The target is an SH3 domain-containing protein from Streptomyces, or possibly one domain of it.

Target sequence: MAKRIVQALLVSASAVEALIITPAQSNAAAAACPTPPTVDGFYGYQGTVKSSTPLRTGPASTCSGRYISGAVAVSCWYANSAGNIWYATMHYGTLQDGWVYGGNFTELNMTLNDENYCDGW

Starting nanobody, numbered sequentially along the chain: EVQLVESGGGLVQPGGSLRLSCTASGMLSNIINMGWYRQAPGNQRELAATISSRGRTKYADSVKGRFTISRDKNTVYLQMNSLKPEDTAVYYCHLARILNLARVGRYWGQGTQVTVSS

Backbone model:
Amino acid sequence: MAKRIVQALLVSASAVEALIITPAQSNAAAAACPTPPTVDGFYGYQGTVKSSTPLRTGPASTCSGRYISGAVAVSCWYANSAGNIWYATMHYGTLQDGWVYGGNFTELNMTLNDENYCDGW
Amino acid sequence: EVQLVESGGGLVQPGGSLRLSCTASGMLSNIINMGWYRQAPGNQRELAATISSRGRTKYADSVKGRFTISRDKNTVYLQMNSLKPEDTAVYYCHLARILNLARVGRYWGQGTQVTVSS
């Protein structure tokens, strides 16, 4: 749904000036969303996330995303440079892939270890 | 809180060897890896070697084949052979552990100087 886009446009109406300047100077700032690690595509774990959980394009809050709720399949975990743990997931309701911050899980059947770290740790 | 105590640094001639050690103490549950980072003057801190809790190792390309990381319980060792002047740096012990589903804790030693010069 376009709720994020509508909210971003409403908020960005007051921030349009920064966004206009930002594209010209911000290729590095846009790259503030870190390149995600490689994910092998095996989603062998199950989890449940809170309502309105961001499903993001990469393992940081600076990455764009969309909101999901409920059940996800999980492939692997990854700790970004700030020490925040993100999970490569697939949302069952929409079949969309993305990254979920660990604070959003209400249930998860994955024990974190080096075997299920994304791309071999 | 986790404490890391390093030892083994020093001055050595090119081609020589040193063995660094680091002992961890404190809250040590759920360790993911331990390892060594290094920082030369004017450079950013960079990975040298890590070893996971299950024994999997990773090395920077610049040290591969010359450095060997190993671990015995809560002590990690870095055997540095065939040392070059470009290996001169402060070497920092590093430990990472799982705090919860959302957070990793990362801990650093004070650093030990390694100087390779003739």

All structures and effects described here are unverified predictions from a structural model, not measurements.

I'd call the first round's binder edits, L101I and V104A, a heavy loser for predicted binding. In CDR3, I101 keeps its backbone hydrogen bond to target Y87, while the shorter A104 still pairs with the target's G83 backbone but gives up packing against A79. New contacts form elsewhere, so the interface does not readily explain so large a drop.

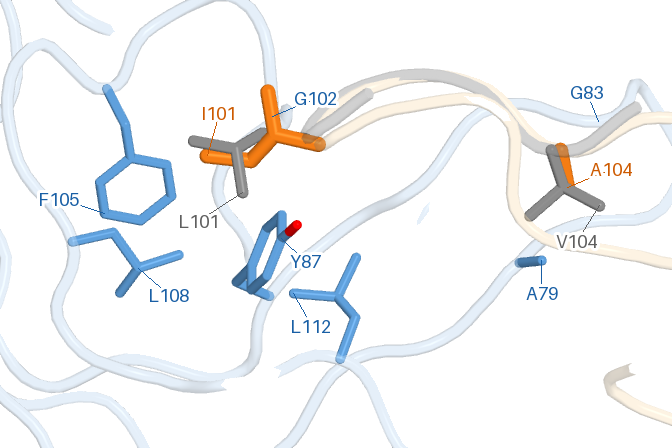
L101I and V104A near target A79, G83 and Y87, with old side chains gray, new ones orange and target residues blue. Only one of the repeated predictions is pictured each time, with dashes for its possible hydrogen bonds; only those that persist from model to model count as bonds in the text.

Per the model, S52N with R56S in CDR2 probably impairs recognition of the target. N52 lacks the serine's hydrogen bond to target D114, and S56 no longer lies against target W121 as the long arginine does. Either loss could contribute.

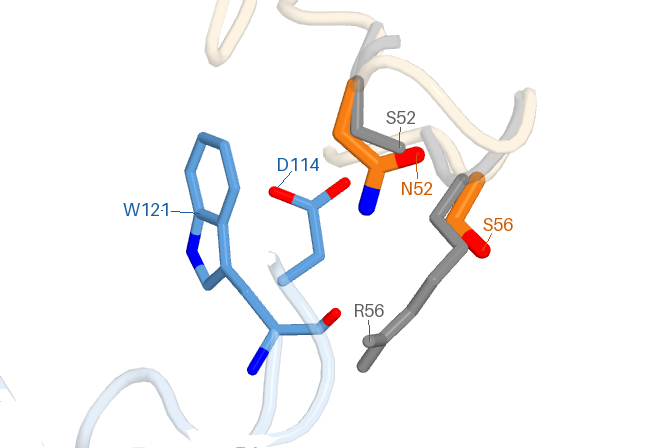
S52N and R56S with target D114 and W121, the old binder laid onto the new pose.

What is modeled next is S52T with I98V, and it appears to leave binding unaffected. Threonine retains a hydroxyl and the bond to target D114, while valine in CDR3 still packs against target W77 and L112. The starting nanobody remains the working design.

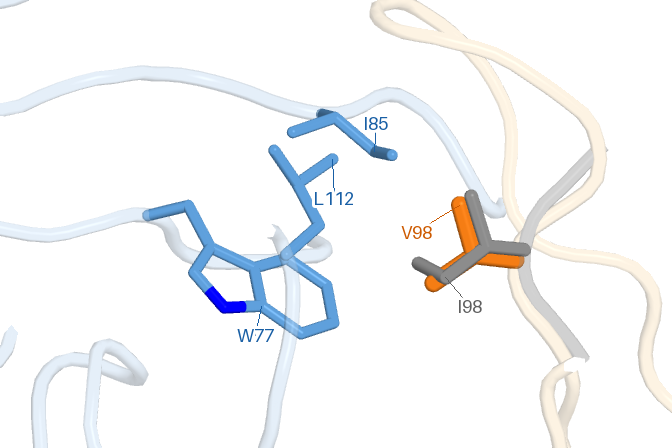
I98V beside target W77, I85 and L112.

I'd call R56W with R103N a severe loser in the prediction, which yields no reliable pose. The pair replaces the arginine resting on target W121 and the one that hydrogen-bonds to target N84 and the backbone of A82 and G83. Asparagine is probably too short to reproduce that network.

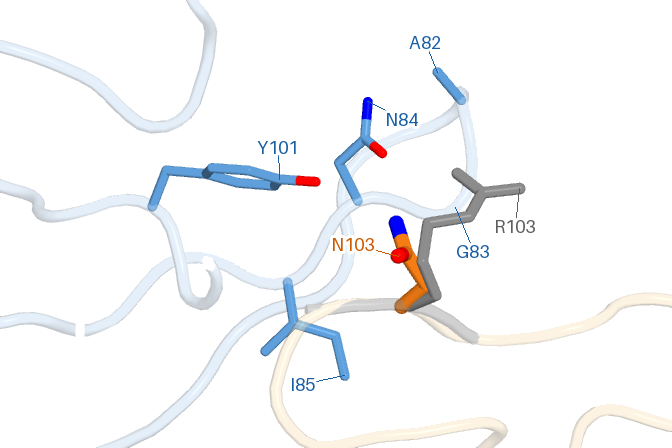
R103N near target A82, G83 and N84, the variant laid onto the earlier design's pose.

Per the model, L101P with R106H probably impairs recognition greatly. P101 keeps the backbone bond to target Y87 but loses the packing on L108, and H106 finds no steady partner. The binder shifts, and its S52 releases target D114. Proline's rigid ring may distort CDR3.

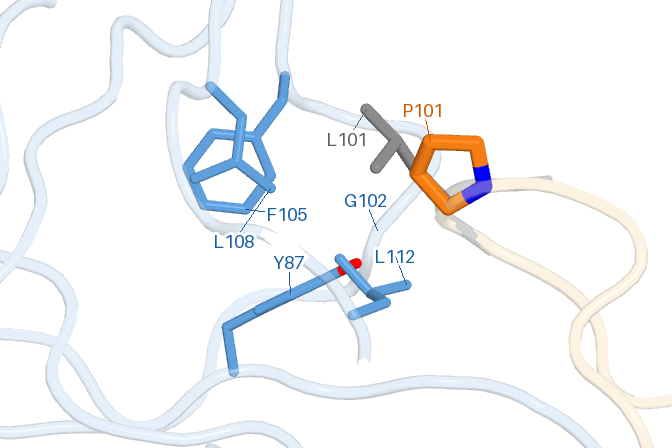
L101P near target Y87, L108 and L112.

Modeled in this round is S52A with R56K, which appears to leave binding unchanged. A52 sits against target D114 without a hydrogen bond, and K56 leaves W121 and only grazes D114. Neither lost contact seems essential, at least when 52 stays small and 56 stays long and basic.

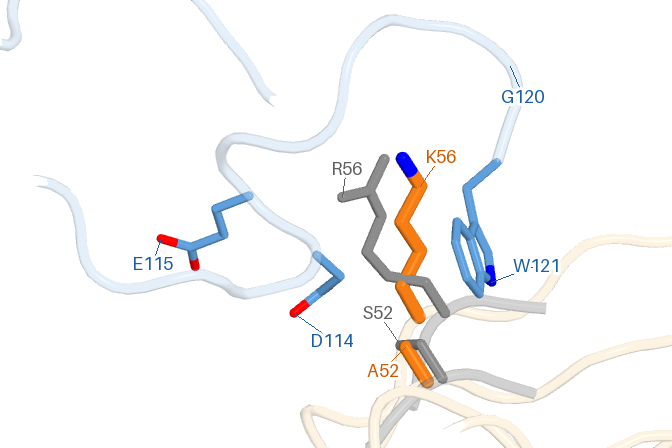
S52A and R56K near target D114, E115 and W121.

I'd call R54S with A96L a predicted winner for binding the target. Position 54 trades a salt bridge with target E115 for a hydrogen bond to D114. L96 reaches target W121, where alanine has no steady contact, and binder R56 gains a bond to that tryptophan's backbone. Added hydrophobic contact or a neater polar fit could be responsible. Both edits enter the working design.

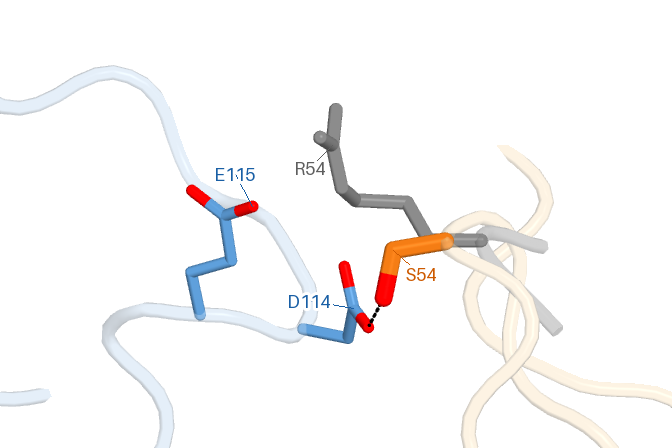
R54S beside target D114 and E115.

Per the model, N33W with R103I probably damages recognition badly, and no dependable pose emerges. Tryptophan puts considerable bulk where CDR1 meets target W121, while isoleucine cannot supply the arginine's hydrogen bonds to the target's A82–N84 turn. Their effects cannot be separated.

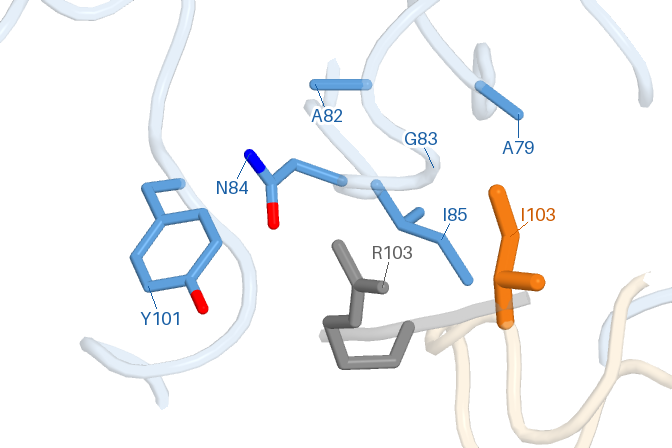
R103I near target A82, G83 and N84, the variant laid onto the earlier design's pose.

L101P with R106H is modeled again, now on the updated working design, and appears to impair binding severely. This time the complex cannot be placed with confidence. Since binder R106 has no steady contact to lose, suspicion falls on the proline, at a position whose backbone bonds to target Y87.

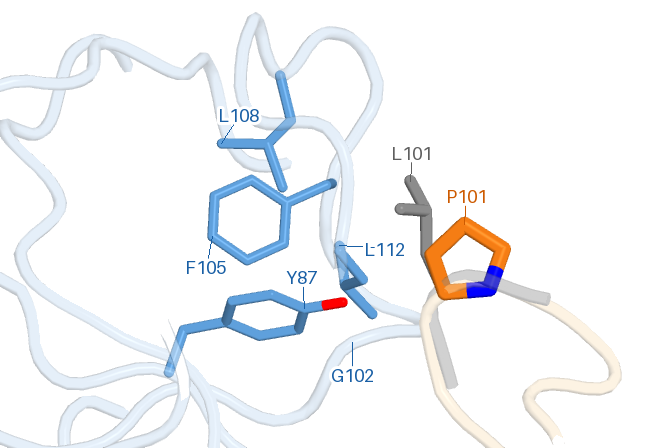
L101P near target Y87 and L108, the variant laid onto the earlier design's pose.

I'd call R56G with N100R a heavy predicted loser, again without a trustworthy pose. Glycine removes the side chain that packs on target W121 and bonds to its backbone. Arginine at 100 brings length and charge to a position that only brushes the target's hydrophobic I85 and L112.

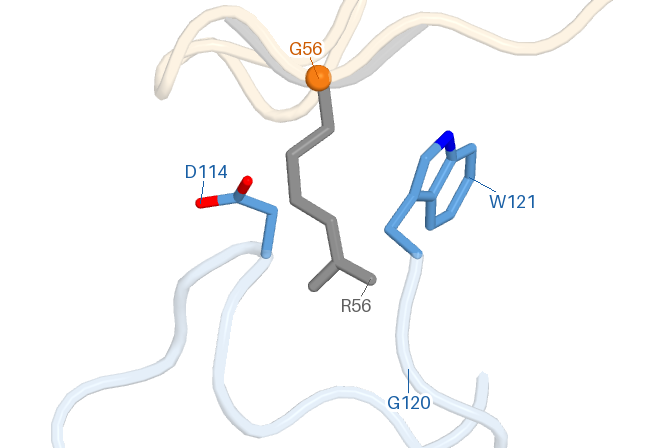
R56G near target D114 and W121, the variant laid onto the earlier design's pose.

Per the model, I98W with R103I probably weakens recognition sharply. W98 retains contact with target L112 but loses W77, suggesting that its large ring fits poorly between them. I103 merely skims target G83, N84 and I85, with none of the arginine's hydrogen bonds.

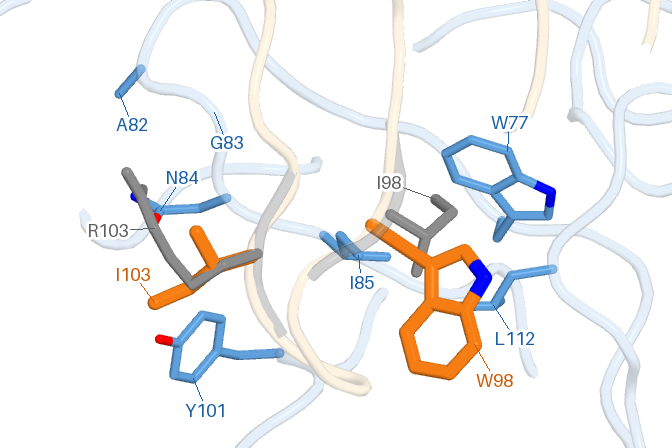
I98W and R103I near target W77, G83, N84 and L112.

What is modeled here is S52A with S54L, and it appears to leave binding much as it is. Both positions lose their hydrogen bonds to target D114, but binder R56 turns from the W121 backbone to form a salt bridge with that aspartate. This may compensate for the missing hydroxyls. Neither edit is kept.

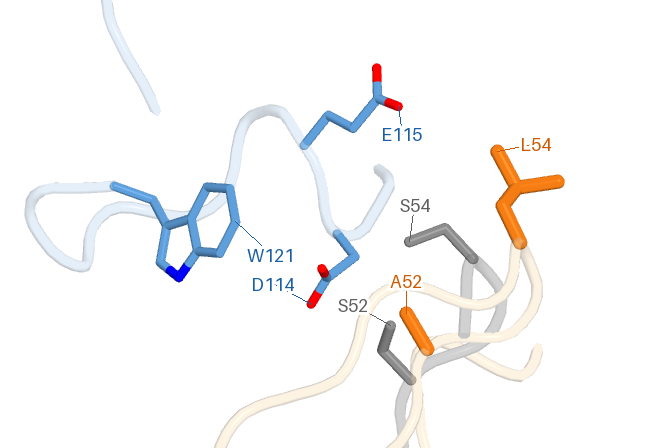
S52A and S54L near target D114 and E115.

I'd call V104A with R106H a winner for predicted binding. A104 preserves the backbone pairing with target G83 and the packing on I85. H106, unlike the arginine, settles against target S81 and hydrogen-bonds to the N80 backbone, while CDR2 gains bonds to target D114 and D119. Both edits are carried forward. Their earlier losses may therefore reflect the accompanying edits at 101, although the background also differs.

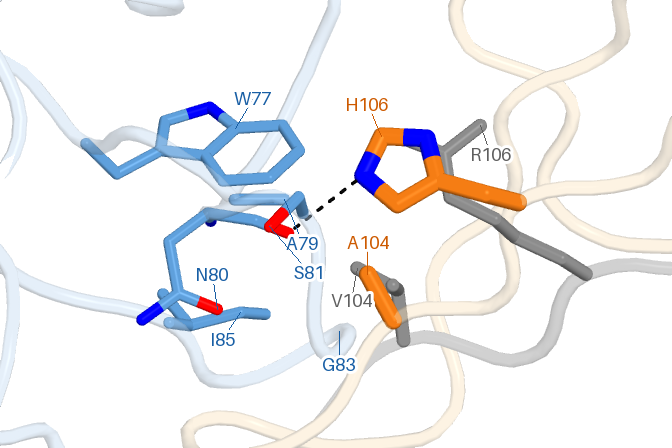
V104A and R106H beside target N80, S81, G83 and I85.

Per the model, S52H with S54T probably impairs recognition severely. H52 touches target D114 without bonding to it, and T54 keeps a side-chain bond but loses the backbone one. Because alanine is tolerated at 52, crowding around the aspartate is a likelier explanation than the missing hydroxyl.

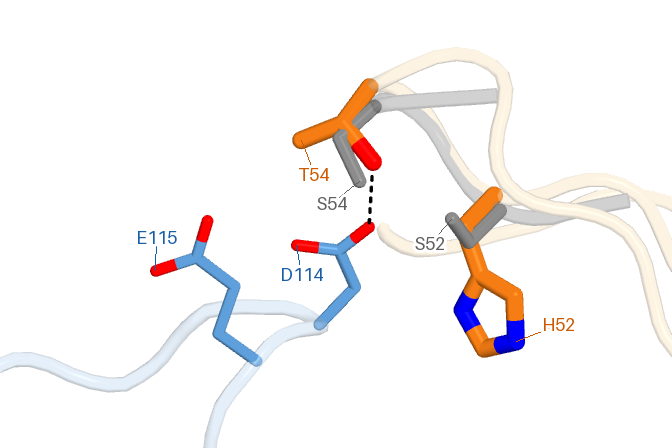
S52H and S54T beside target D114 and E115.

The pair modeled in this round is I32L with R103N, and it appears to impair binding. L32 in CDR1 keeps the isoleucine's contacts with target W77, N113, D114 and Y117. N103 only grazes the target's G83–I85 stretch, so the lost arginine network is the more plausible cause.

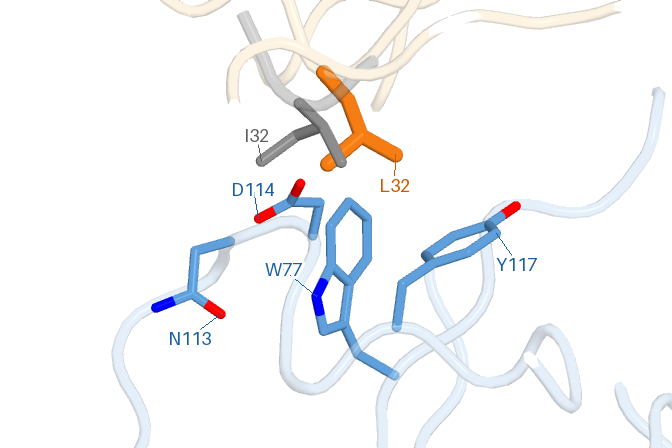
I32L among target W77, N113, D114 and Y117.

I'd call S53L with L96G a major loser in the prediction. L53 gives up a light touch on target D114, and glycine removes the leucine that by now packs on target Y117. The binder shifts and sheds contacts with target D114 and D119, which suggests that L96 helps to seat it.

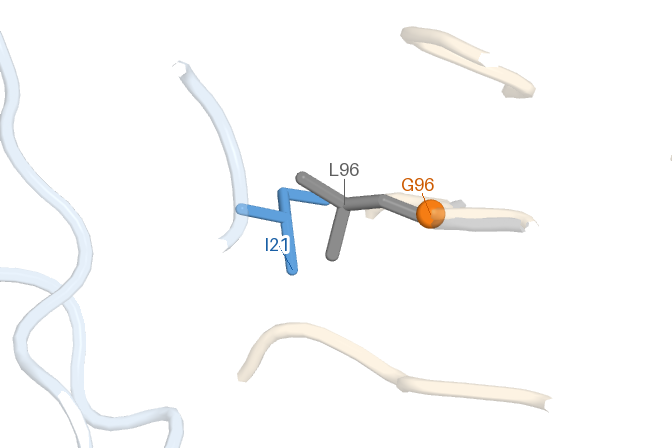
L96G near target I21, the old binder laid onto the new pose.

Per the model, S52K with L101W probably impairs recognition. K52 gains a salt bridge to target D119, and W101 exchanges target L112 for F105 and L108. However, binder R56 loses its bond to D114 and binder R103 its packing on G83, so the larger side chains may unsettle existing contacts.

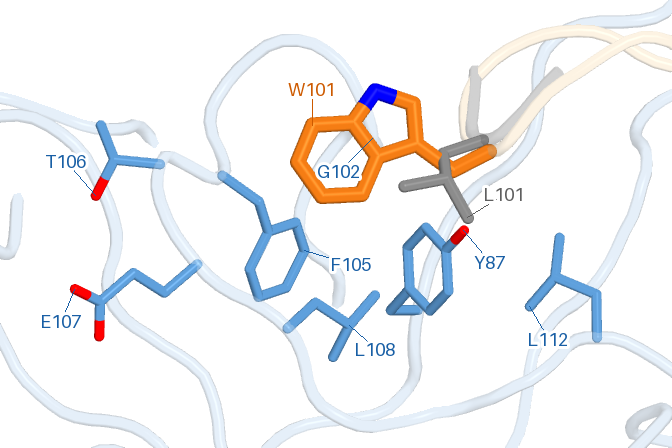
L101W near target Y87, F105, L108 and L112.

What is modeled in this case is T50G with N100R, and it appears to impair binding greatly. Both positions barely reach the target before or after, although binder L101 loses its packing on target L112. The contacts explain little here; altered loop conformations are one possibility.

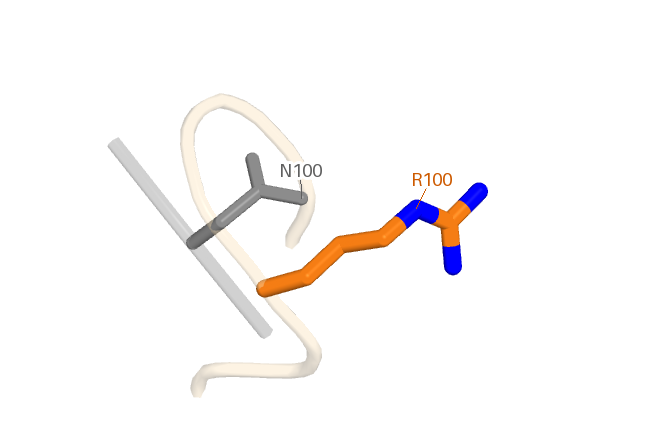
N100R, with no target residue close enough to be drawn.

I'd call N33L with I98V a predicted winner. Where asparagine only brushes target Y117, L33 packs against both Y117 and W121, as suits a hydrophobic side chain beside aromatic rings. V98 keeps target W77 and L112. Its part in an earlier neutral pair points to L33 as the likelier source of the gain. Both edits are kept.

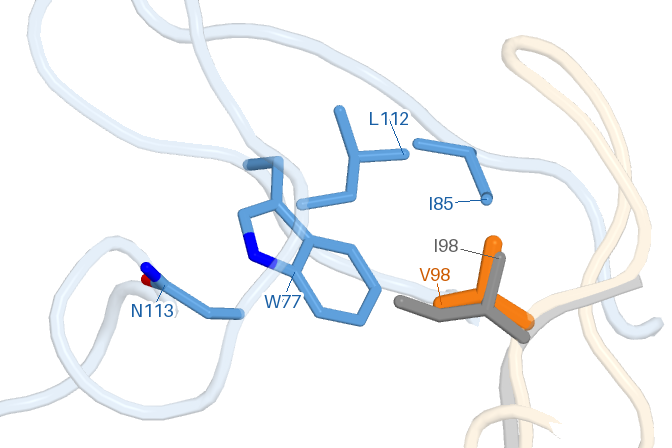
I98V beside target W77, L112 and N113.

This working design, carrying N33L, R54S, A96L, I98V, V104A and R106H, is the best overall. Its modeled interface is confident, and it is predicted to bind far better than the starting nanobody.

Final sequence: EVQLVESGGGLVQPGGSLRLSCTASGMLSNIILMGWYRQAPGNQRELAATISSSGRTKYADSVKGRFTISRDKNTVYLQMNSLKPEDTAVYYCHLLRVLNLARAGHYWGQGTQVTVSS

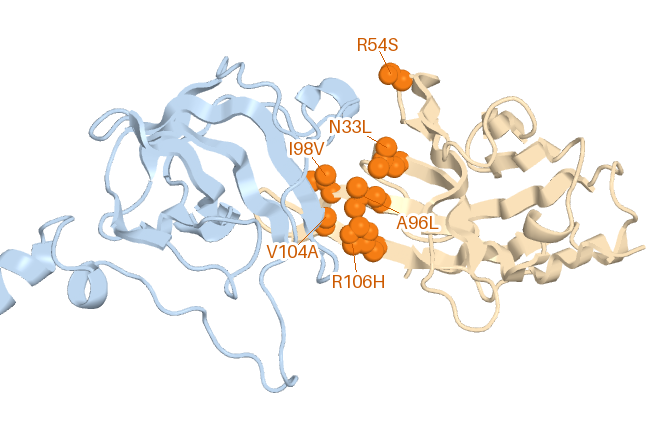
The whole final complex, with the target pale blue, the binder pale orange and side chains that differ from the start as orange spheres.

The predictions favor a binder whose CDR3 bonds through its backbone, at 101, 102 and 104, to target Y87, I85 and G83. They favor leucine at 101, arginine at 103 for the target's A82–N84 turn, and alanine at 104 together with histidine at 106 beside target N80 and S81. Medium-sized aliphatic side chains suit the hydrophobic surface: isoleucine at 32 and isoleucine or valine at 98 against target W77, and leucines at 33 and 96 by target Y117 and W121. Around target D114, the predictions prefer a small residue at 52, serine at 54 and a long basic residue at 56.

The edits to avoid, judged always from pairs, are replacements of binder R103 or L101, especially proline at 101, along with arginine at 100, tryptophan at 33, 56 or 98, larger side chains at 52, and glycine at 50, 56 or 96.